Reshaping a nanobody against a HicB family protein

The target was a putative RNase H-like HicB family nuclease from Pseudomonadota. The site on it spanned several strands and the loops and helix beside them, a surface mixing hydrophobic side chains with many acidic ones.

Target sequence: MRYPIAIELGDEEHCYGVVVPDLPGCFSSGDSIDDAITNAHEAVMLHLESYLDQGLAFPKPLPIDEHRKNPEFDGWVWAMVSVDLSQLDDNVERVNITVPKRVLRVIDEGAKRAGENRSSFLAKAGLDAARVALEAAIK

Starting nanobody: EVQLVESGGGLVQTGDSLRLSCAASGSIFSKAMLAWFRQAPGKQRELVARVSSGGRAYYADFAKVRFTISRDTAKQTVYLQMSSLRPEDTAVYYCAVFYGDNQYWGQGTQVTVSS

A model of the two together, with the target as the first chain:
Amino acid sequence: MRYPIAIELGDEEHCYGVVVPDLPGCFSSGDSIDDAITNAHEAVMLHLESYLDQGLAFPKPLPIDEHRKNPEFDGWVWAMVSVDLSQLDDNVERVNITVPKRVLRVIDEGAKRAGENRSSFLAKAGLDAARVALEAAIK
Amino acid sequence: EVQLVESGGGLVQTGDSLRLSCAASGSIFSKAMLAWFRQAPGKQRELVARVSSGGRAYYADFAKVRFTISRDTAKQTVYLQMSSLRPEDTAVYYCAVFYGDNQYWGQGTQVTVSS
């Protein structure tokens, strides 16, 4: 998923301001165009995490050509920020589950062989199984 | 470290004017994008206005005619001049500073507009 960003050019005394037109309230800045793009990526990720926390759908990005019609952005520079949706799941949440003792022992042995702890092994296995199930439902 | 202190809120009548102030500490003020947000009870926080480090301002549609954002770099203060206030402007108003990938928020100041 990719979001356009608009960058107001800075100078020695003013930073490069960033607006993400499709994400209201998502702003950042930088000391150069490259720095502004890097900082905008982190700002976009944080903003989208807030949408996930609220159970909201992500706004669909419009093309740069549509946003350029807004005279607010006259003279601004445009770039794209790519969002890796898998990175939005980096927050850790504690959950309690009940697992049969026999099954848990097999899980722990598998995790040990994989060089992982219980939590990491379960999360990876659960994600893989969920992805397969979601792909089957789409067909 | 940035600390933000809003002031100027209060109870006013429909049609009144009010000026909110936000004093910032720290060295990043002149390089930051500054904004005012508001949150009415039971509603999501929404942008009111922003001003870039270069001085360009942007306003939400409801604010374009009635509100003015400005900054005073020497005093490290951002202002929101509100005029022709209406009951629907009742909210907690928050000052915000955006620098790099960081954001800083004030505690908010209550604005209440009675009919």

Every structure, contact and binding outcome here was predicted, and none was measured. Residues are numbered sequentially along each chain, not by an antibody scheme. The nanobody's binding loops are CDR1, CDR2 and CDR3. In each step, a script made substitutions in the baseline, meaning the best nanobody so far.

Step 1 made M33I in CDR1, where the methionine rested against the target's G17 and F27. The takeaway for M33I was that predicted binding held steady. Isoleucine touched the same residues, while the binder's R56 lost a salt bridge to target E8. The starting design remained the baseline.

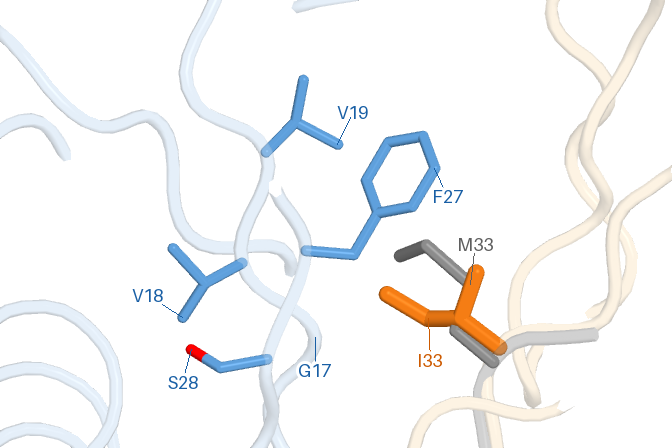
M33I beside target G17, V19 and F27, with the old side chain in gray, the new one in orange and target residues in blue. The close-ups each come from a single predicted structure, whose polar contacts are dashed; a bond that most other predictions lack is treated as absent in the text.

Step 2 paired G54P in CDR2 with G100K in CDR3. G54 grazed target H14, and G100 hydrogen-bonded through its backbone to target S29. With this pair, predicted binding improved, and both substitutions entered the baseline. Proline settled against target H14, as did the binder's S53, although some contacts elsewhere dropped away. Lysine made backbone hydrogen bonds to target S28 and S29, lay against N39 and formed a salt bridge with D31. A positive charge probably suited this acidic patch, and proline may have stiffened its loop, but their contributions could not be separated.

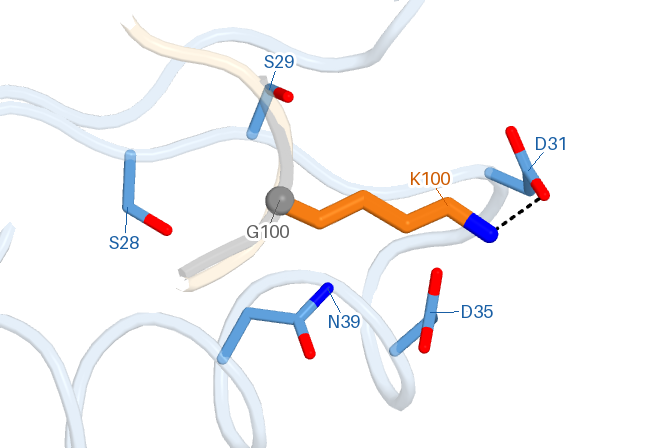
G100K beside target S28, S29, D31, D35 and N39.

Step 3 tried R56T and K100D, replacing residues that formed salt bridges with target E8 and D31, respectively. Modelled in complex with the target, the variant seemed a weaker binder and was set aside. Threonine hydrogen-bonded to E8. Aspartate kept backbone bonding to target S29 but put a negative charge near D31 and D35. Repulsion was a likely cause, though the change at binder position 56 could have contributed.

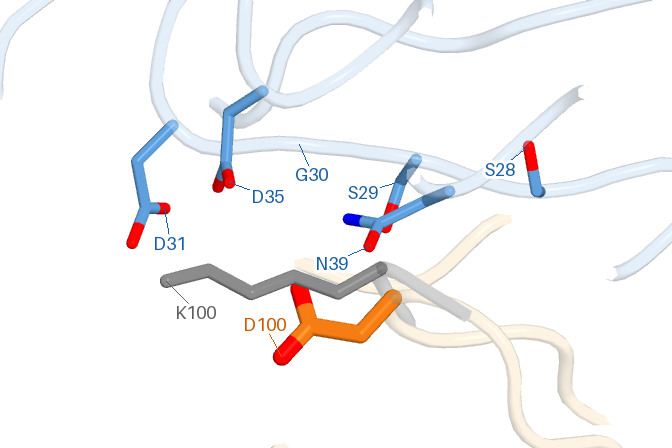
K100D beside target S29, D31, D35 and N39.

Step 4 combined R50K in CDR2 with F98W in CDR3. Both original residues leaned on target F27, and R50 also formed a salt bridge with target E72. Computed against the baseline, the outcome was strongly negative for binding, and the pair was dropped. The variant could not be placed reliably on the target, so there were no new contacts to read. Either substitution might have disturbed the fit around F27.

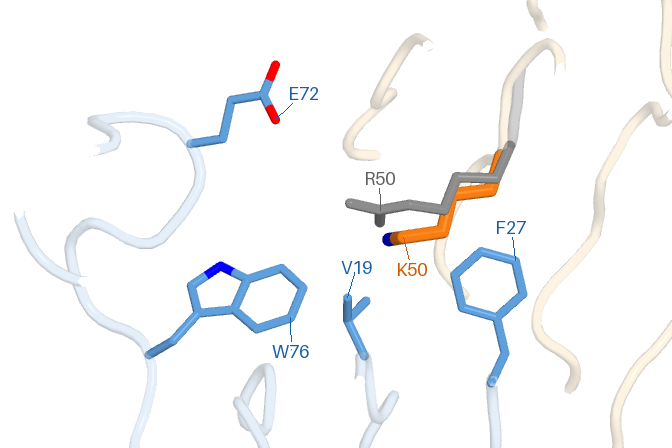
R50K with target V19, F27, E72 and W76.

Step 5 made S53P, F98L and Y99P, at positions touching target H14, F27 and C15, respectively. The takeaway was that predicted binding deteriorated sharply, so the baseline stood. No dependable bound structure emerged. The prolines may have forced unsuitable shapes on CDR2 and CDR3, or leucine may have been a poor replacement for an aromatic ring.

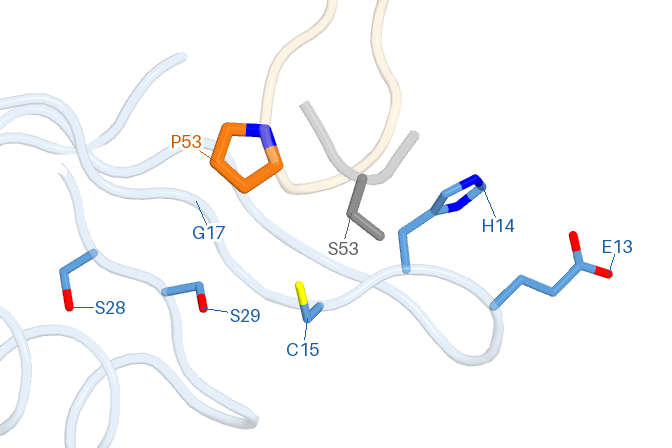
S53P with target E13, H14, C15 and G17.

Step 6 introduced R50D and K100Y. R50 contacted target F27 and E72, while K100 reached target S28, S29, D31 and N39. With these substitutions, predicted binding weakened, and neither was kept. The nanobody's placement became uncertain. Removing two positive charges and adding a negative one plausibly made it a poorer match for this acidic site.

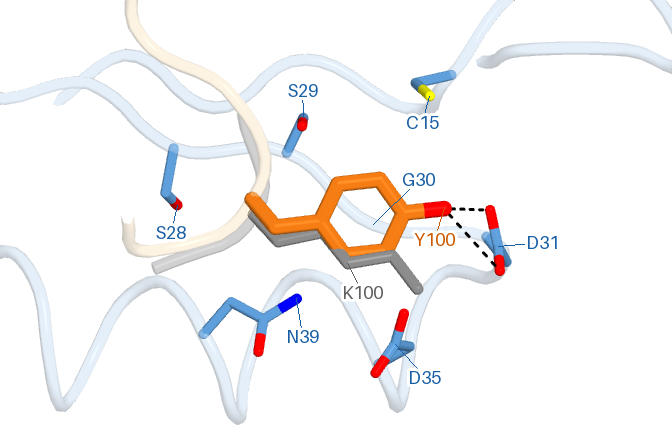
K100Y with target S28, S29, D31, D35 and N39.

Step 7 made R50K alone, changing the arginine that met target F27 and E72. In the model, this variant appeared to be a weaker binder, and it was discarded. Again there was no trustworthy arrangement of the complex. Since lysine preserved the charge, arginine's reach or its flat guanidinium group probably mattered. The drop was smaller than in step 4, suggesting that F98W had added to the damage there.

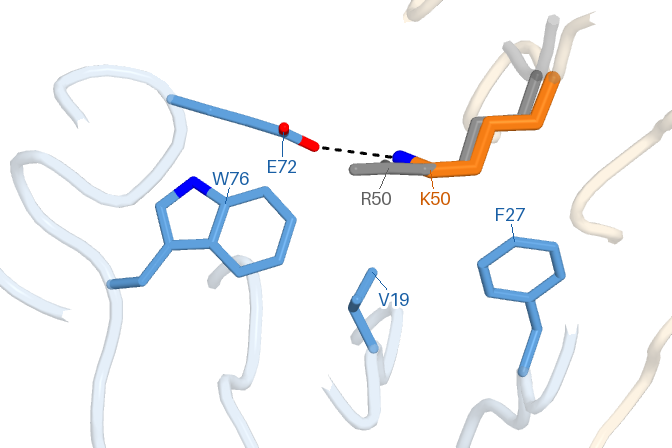
R50K with target V19, F27, E72 and W76.

Step 8 tried D101E in CDR3, where aspartate lay against the target's helical residues N39 and E42. Computed against the baseline, the outcome was flat for binding, and aspartate stayed. Glutamate had the same partners and the same charge, so its extra length apparently offered little.

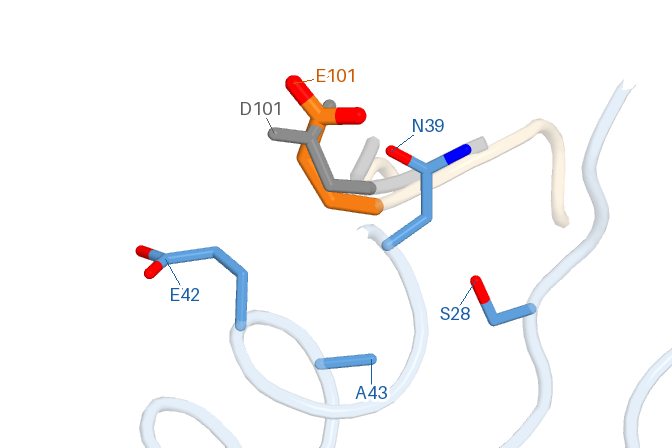
D101E beside target N39, E42 and A43.

Step 9 brought together R50T, F98K and Y99L. R50 and F98 both met target F27, R50 also paired with target E72, and Y99 touched target C15. The takeaway for this trio was that predicted binding deteriorated, and none was retained. The prediction offered no reliable complex. Losing the arginine and the aromatic ring beside F27 was a plausible cause, but no single substitution could be blamed.

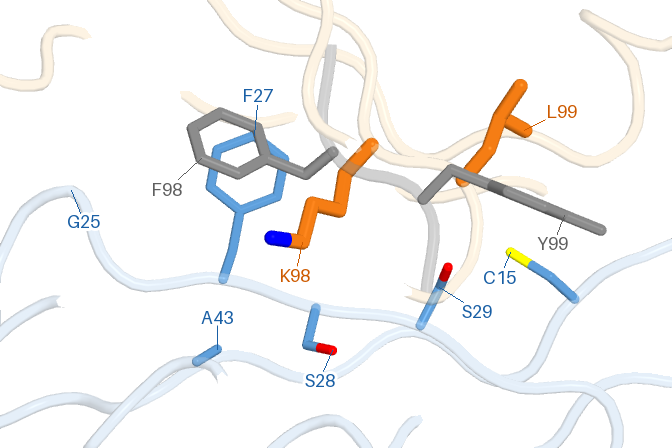
F98K and Y99L with target C15, G25, F27 and S29.

Step 10 made K31G in CDR1 and Y58L in CDR2. The lysine rested on target C15 and the tyrosine on target E72. With both replaced, predicted binding held steady, leaving the baseline unchanged. Glycine hardly reached C15, while leucine touched target V19 as well as E72. The binder's R50 switched its salt bridge from target E72 to E8. Gains and losses may simply have cancelled.

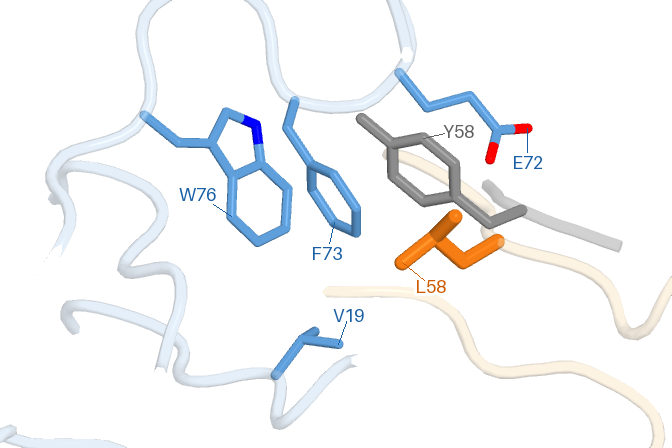
Y58L beside target V19, E72, F73 and W76.

Step 11 combined R56T and Y58N, changing the arginine paired with target E8 and the tyrosine against target E72. Modelled with the target, the variant seemed no different as a binder and was not adopted. Threonine hydrogen-bonded to E8 and asparagine to E72, while the binder's K100 gained a salt bridge to target D35. Small polar residues apparently served about as well here, which made K100D the likelier cause of the decline in step 3.

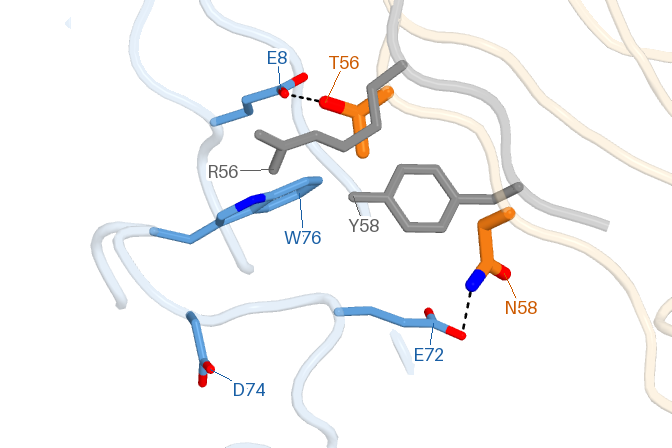
R56T and Y58N beside target E8, E72, D74 and W76.

Step 12 made M33I again, now in a baseline carrying P54 and K100, where the methionine touched target F27 but no longer G17. The computed outcome was strongly positive for binding, and M33I joined the baseline. Isoleucine reached both residues. The binder's K31 gained a backbone hydrogen bond to target S29, and its S53 regained a bond to the backbone of target C15, though a few other contacts were lost.

The same substitution had made no clear difference in step 1. One reading is that the starting design already had the contacts with target G17 and the C15 backbone, step 2 gave them up, and the compact, branched isoleucine restored them alongside the newer interactions.

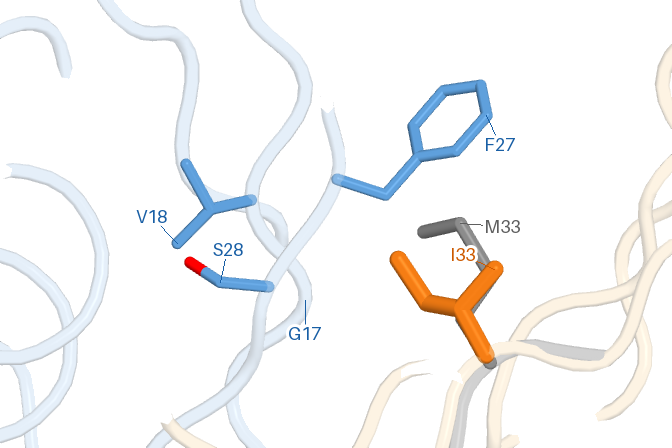
M33I beside target G17, V18, F27 and S28, with the old binder laid onto the new pose.

Step 13 tried D101H, at the aspartate against target N39 and E42. The takeaway for D101H was that predicted binding stayed level, so the baseline did not change. Histidine kept the same neighbours, and removing a negative charge near E42 was apparently not enough by itself.

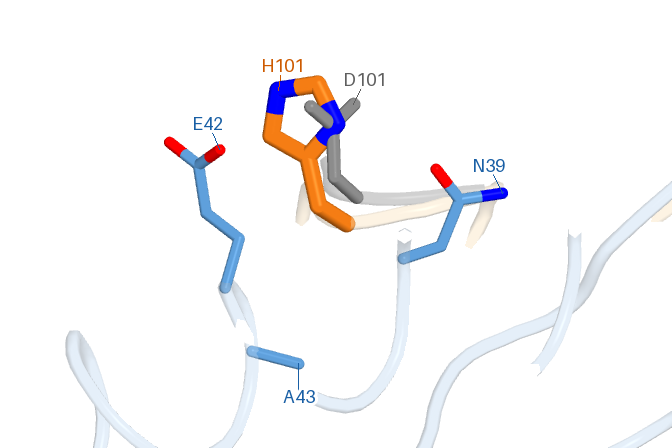
D101H beside target N39, E42 and A43.

Step 14 introduced S53R, P54Y and F98W. S53 touched target H14 and C15 and hydrogen-bonded to the latter's backbone, P54 sat against target E8 and H14, and F98 met target F27. With these substitutions, predicted binding weakened greatly, and they were dropped. No convincing placement was found. All three side chains had grown, so crowding was a reasonable guess.

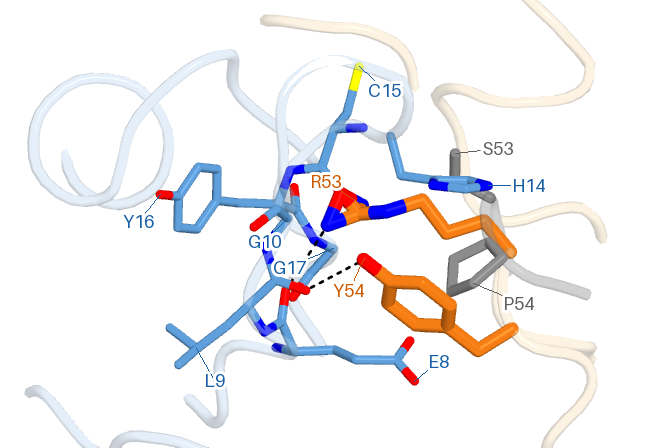
S53R and P54Y with target E8, H14, C15 and G17.

Step 15 made S52D, R56I and F98L. S52 and R56 held target E8 through a hydrogen bond and a salt bridge, respectively, and F98 rested on target F27. The modelled variant seemed a far weaker binder and was rejected. Its position on the target was uncertain. Adding an acid beside E8 while removing a positive partner could have caused repulsion, and losing the aromatic ring may also have hurt.

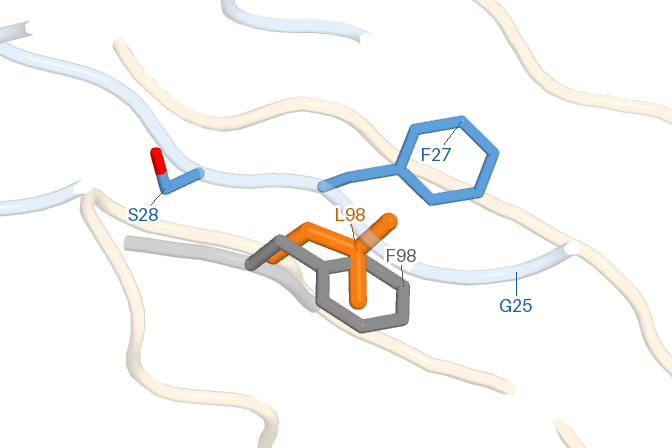
F98L beside target G25, F27 and S28, with the variant laid onto the earlier design's pose.

Step 16 changed CDR3 with Y99H, D101H and N102L. Y99 only brushed target S29, D101 lay against target N39 and E42, and N102 had no consistent target contact. Computed against the baseline, the outcome was positive for binding, and all three were carried forward. Contacts at these positions stayed the same, and although the binder's K31 regained its contact with target C15, that hardly explained the gain. Because D101H alone had been flat, the improvement seemed to need at least one of the other substitutions.

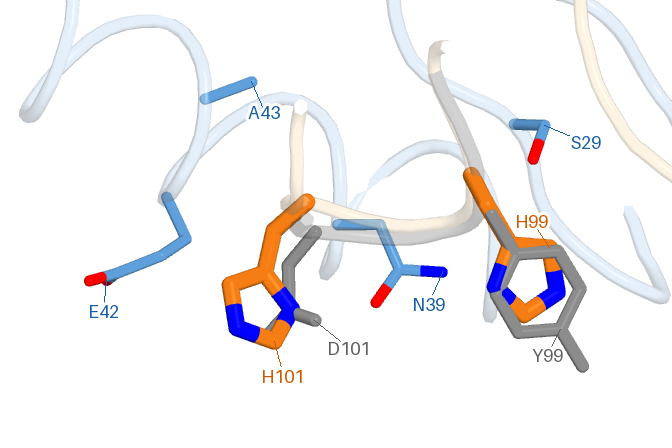
D101H and Y99H beside target S29, N39, E42 and A43.

Step 17 tried K31H. The lysine hydrogen-bonded to the backbone of target E12, leaned on C15 and bonded through its own backbone to S29. The takeaway for K31H was that predicted binding held steady, and lysine stayed. Histidine kept the contacts with target C15 and S29 but lost the bond to E12, suggesting that this bond contributed little.

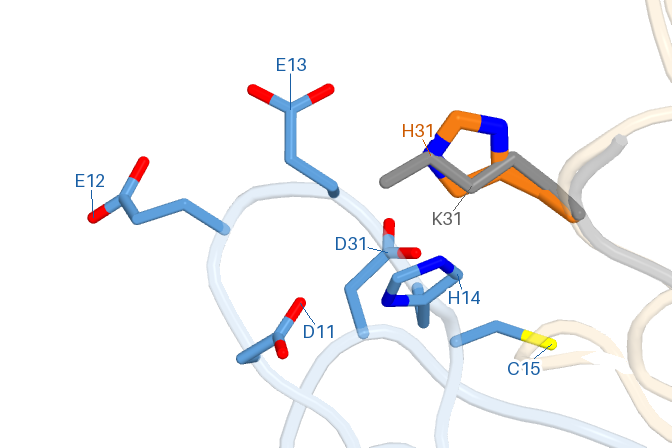
K31H beside target E12, E13, H14 and C15.

Step 18 paired A32S with R56T. The alanine skimmed target C15, and the arginine formed its salt bridge with target E8. With this pair, predicted binding was about the same, and the baseline was kept. Serine also made only glancing contact with C15, while threonine again hydrogen-bonded to E8, seemingly an adequate replacement for the salt bridge.

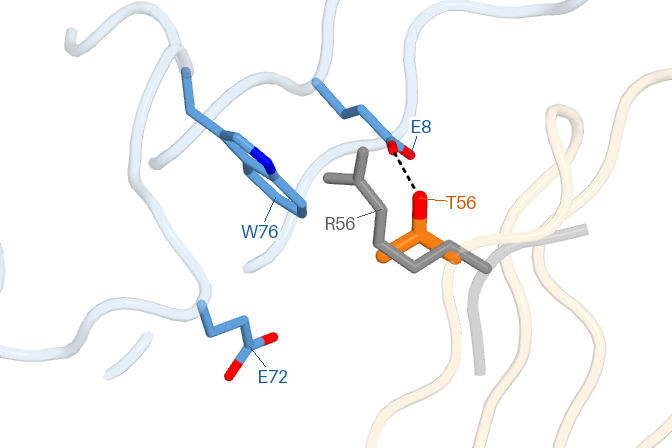
R56T beside target E8, E72 and W76.

The best design overall came from step 16. It carried M33I, G54P, Y99H, G100K, D101H and N102L, had a confidently modelled interface, and was predicted to bind far better than the starting nanobody.

Final nanobody: EVQLVESGGGLVQTGDSLRLSCAASGSIFSKAILAWFRQAPGKQRELVARVSSPGRAYYADFAKVRFTISRDTAKQTVYLQMSSLRPEDTAVYYCAVFHKHLQYWGQGTQVTVSS

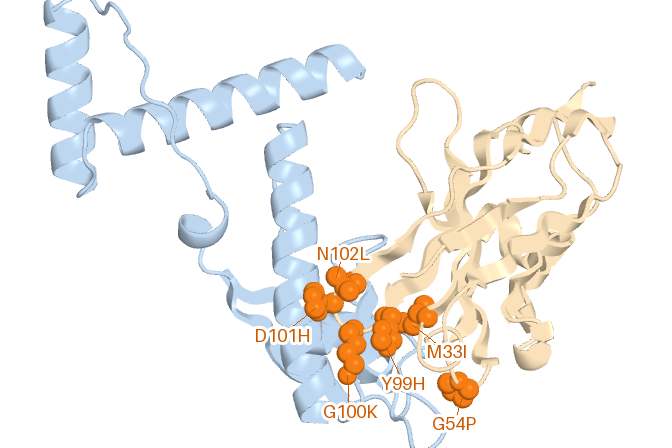
The whole final complex, with the target in pale blue, the binder in pale orange and the side chains that differ from the start as orange spheres.

The predictions favored a binder that covered the target's hydrophobic patch and answered the acids around it. Binder L47, R50 and F98 gathered on target F27, with binder F37 against target G25 and binder I33 against target G17. Isoleucine paid off only once P54 and K100 were present. Position 50, which also paired with target E72, favored arginine even over lysine. Phenylalanine was the safest choice at 98, since every variant replacing it fared worse, although all had other substitutions too.

Around that core, the favored design placed lysine at 100 beside target D31 and D35, and compact S52, S53 and P54 along target E8, H14 and C15. H99, H101 and L102 helped as a group, while binder positions 31, 32, 56 and 58 appeared more forgiving. The predictions argued against acids at binder positions 50, 52 and 100, bulky residues at 53 and 54, and prolines at 53 and 99, though each of those warnings came from substitutions made in combination.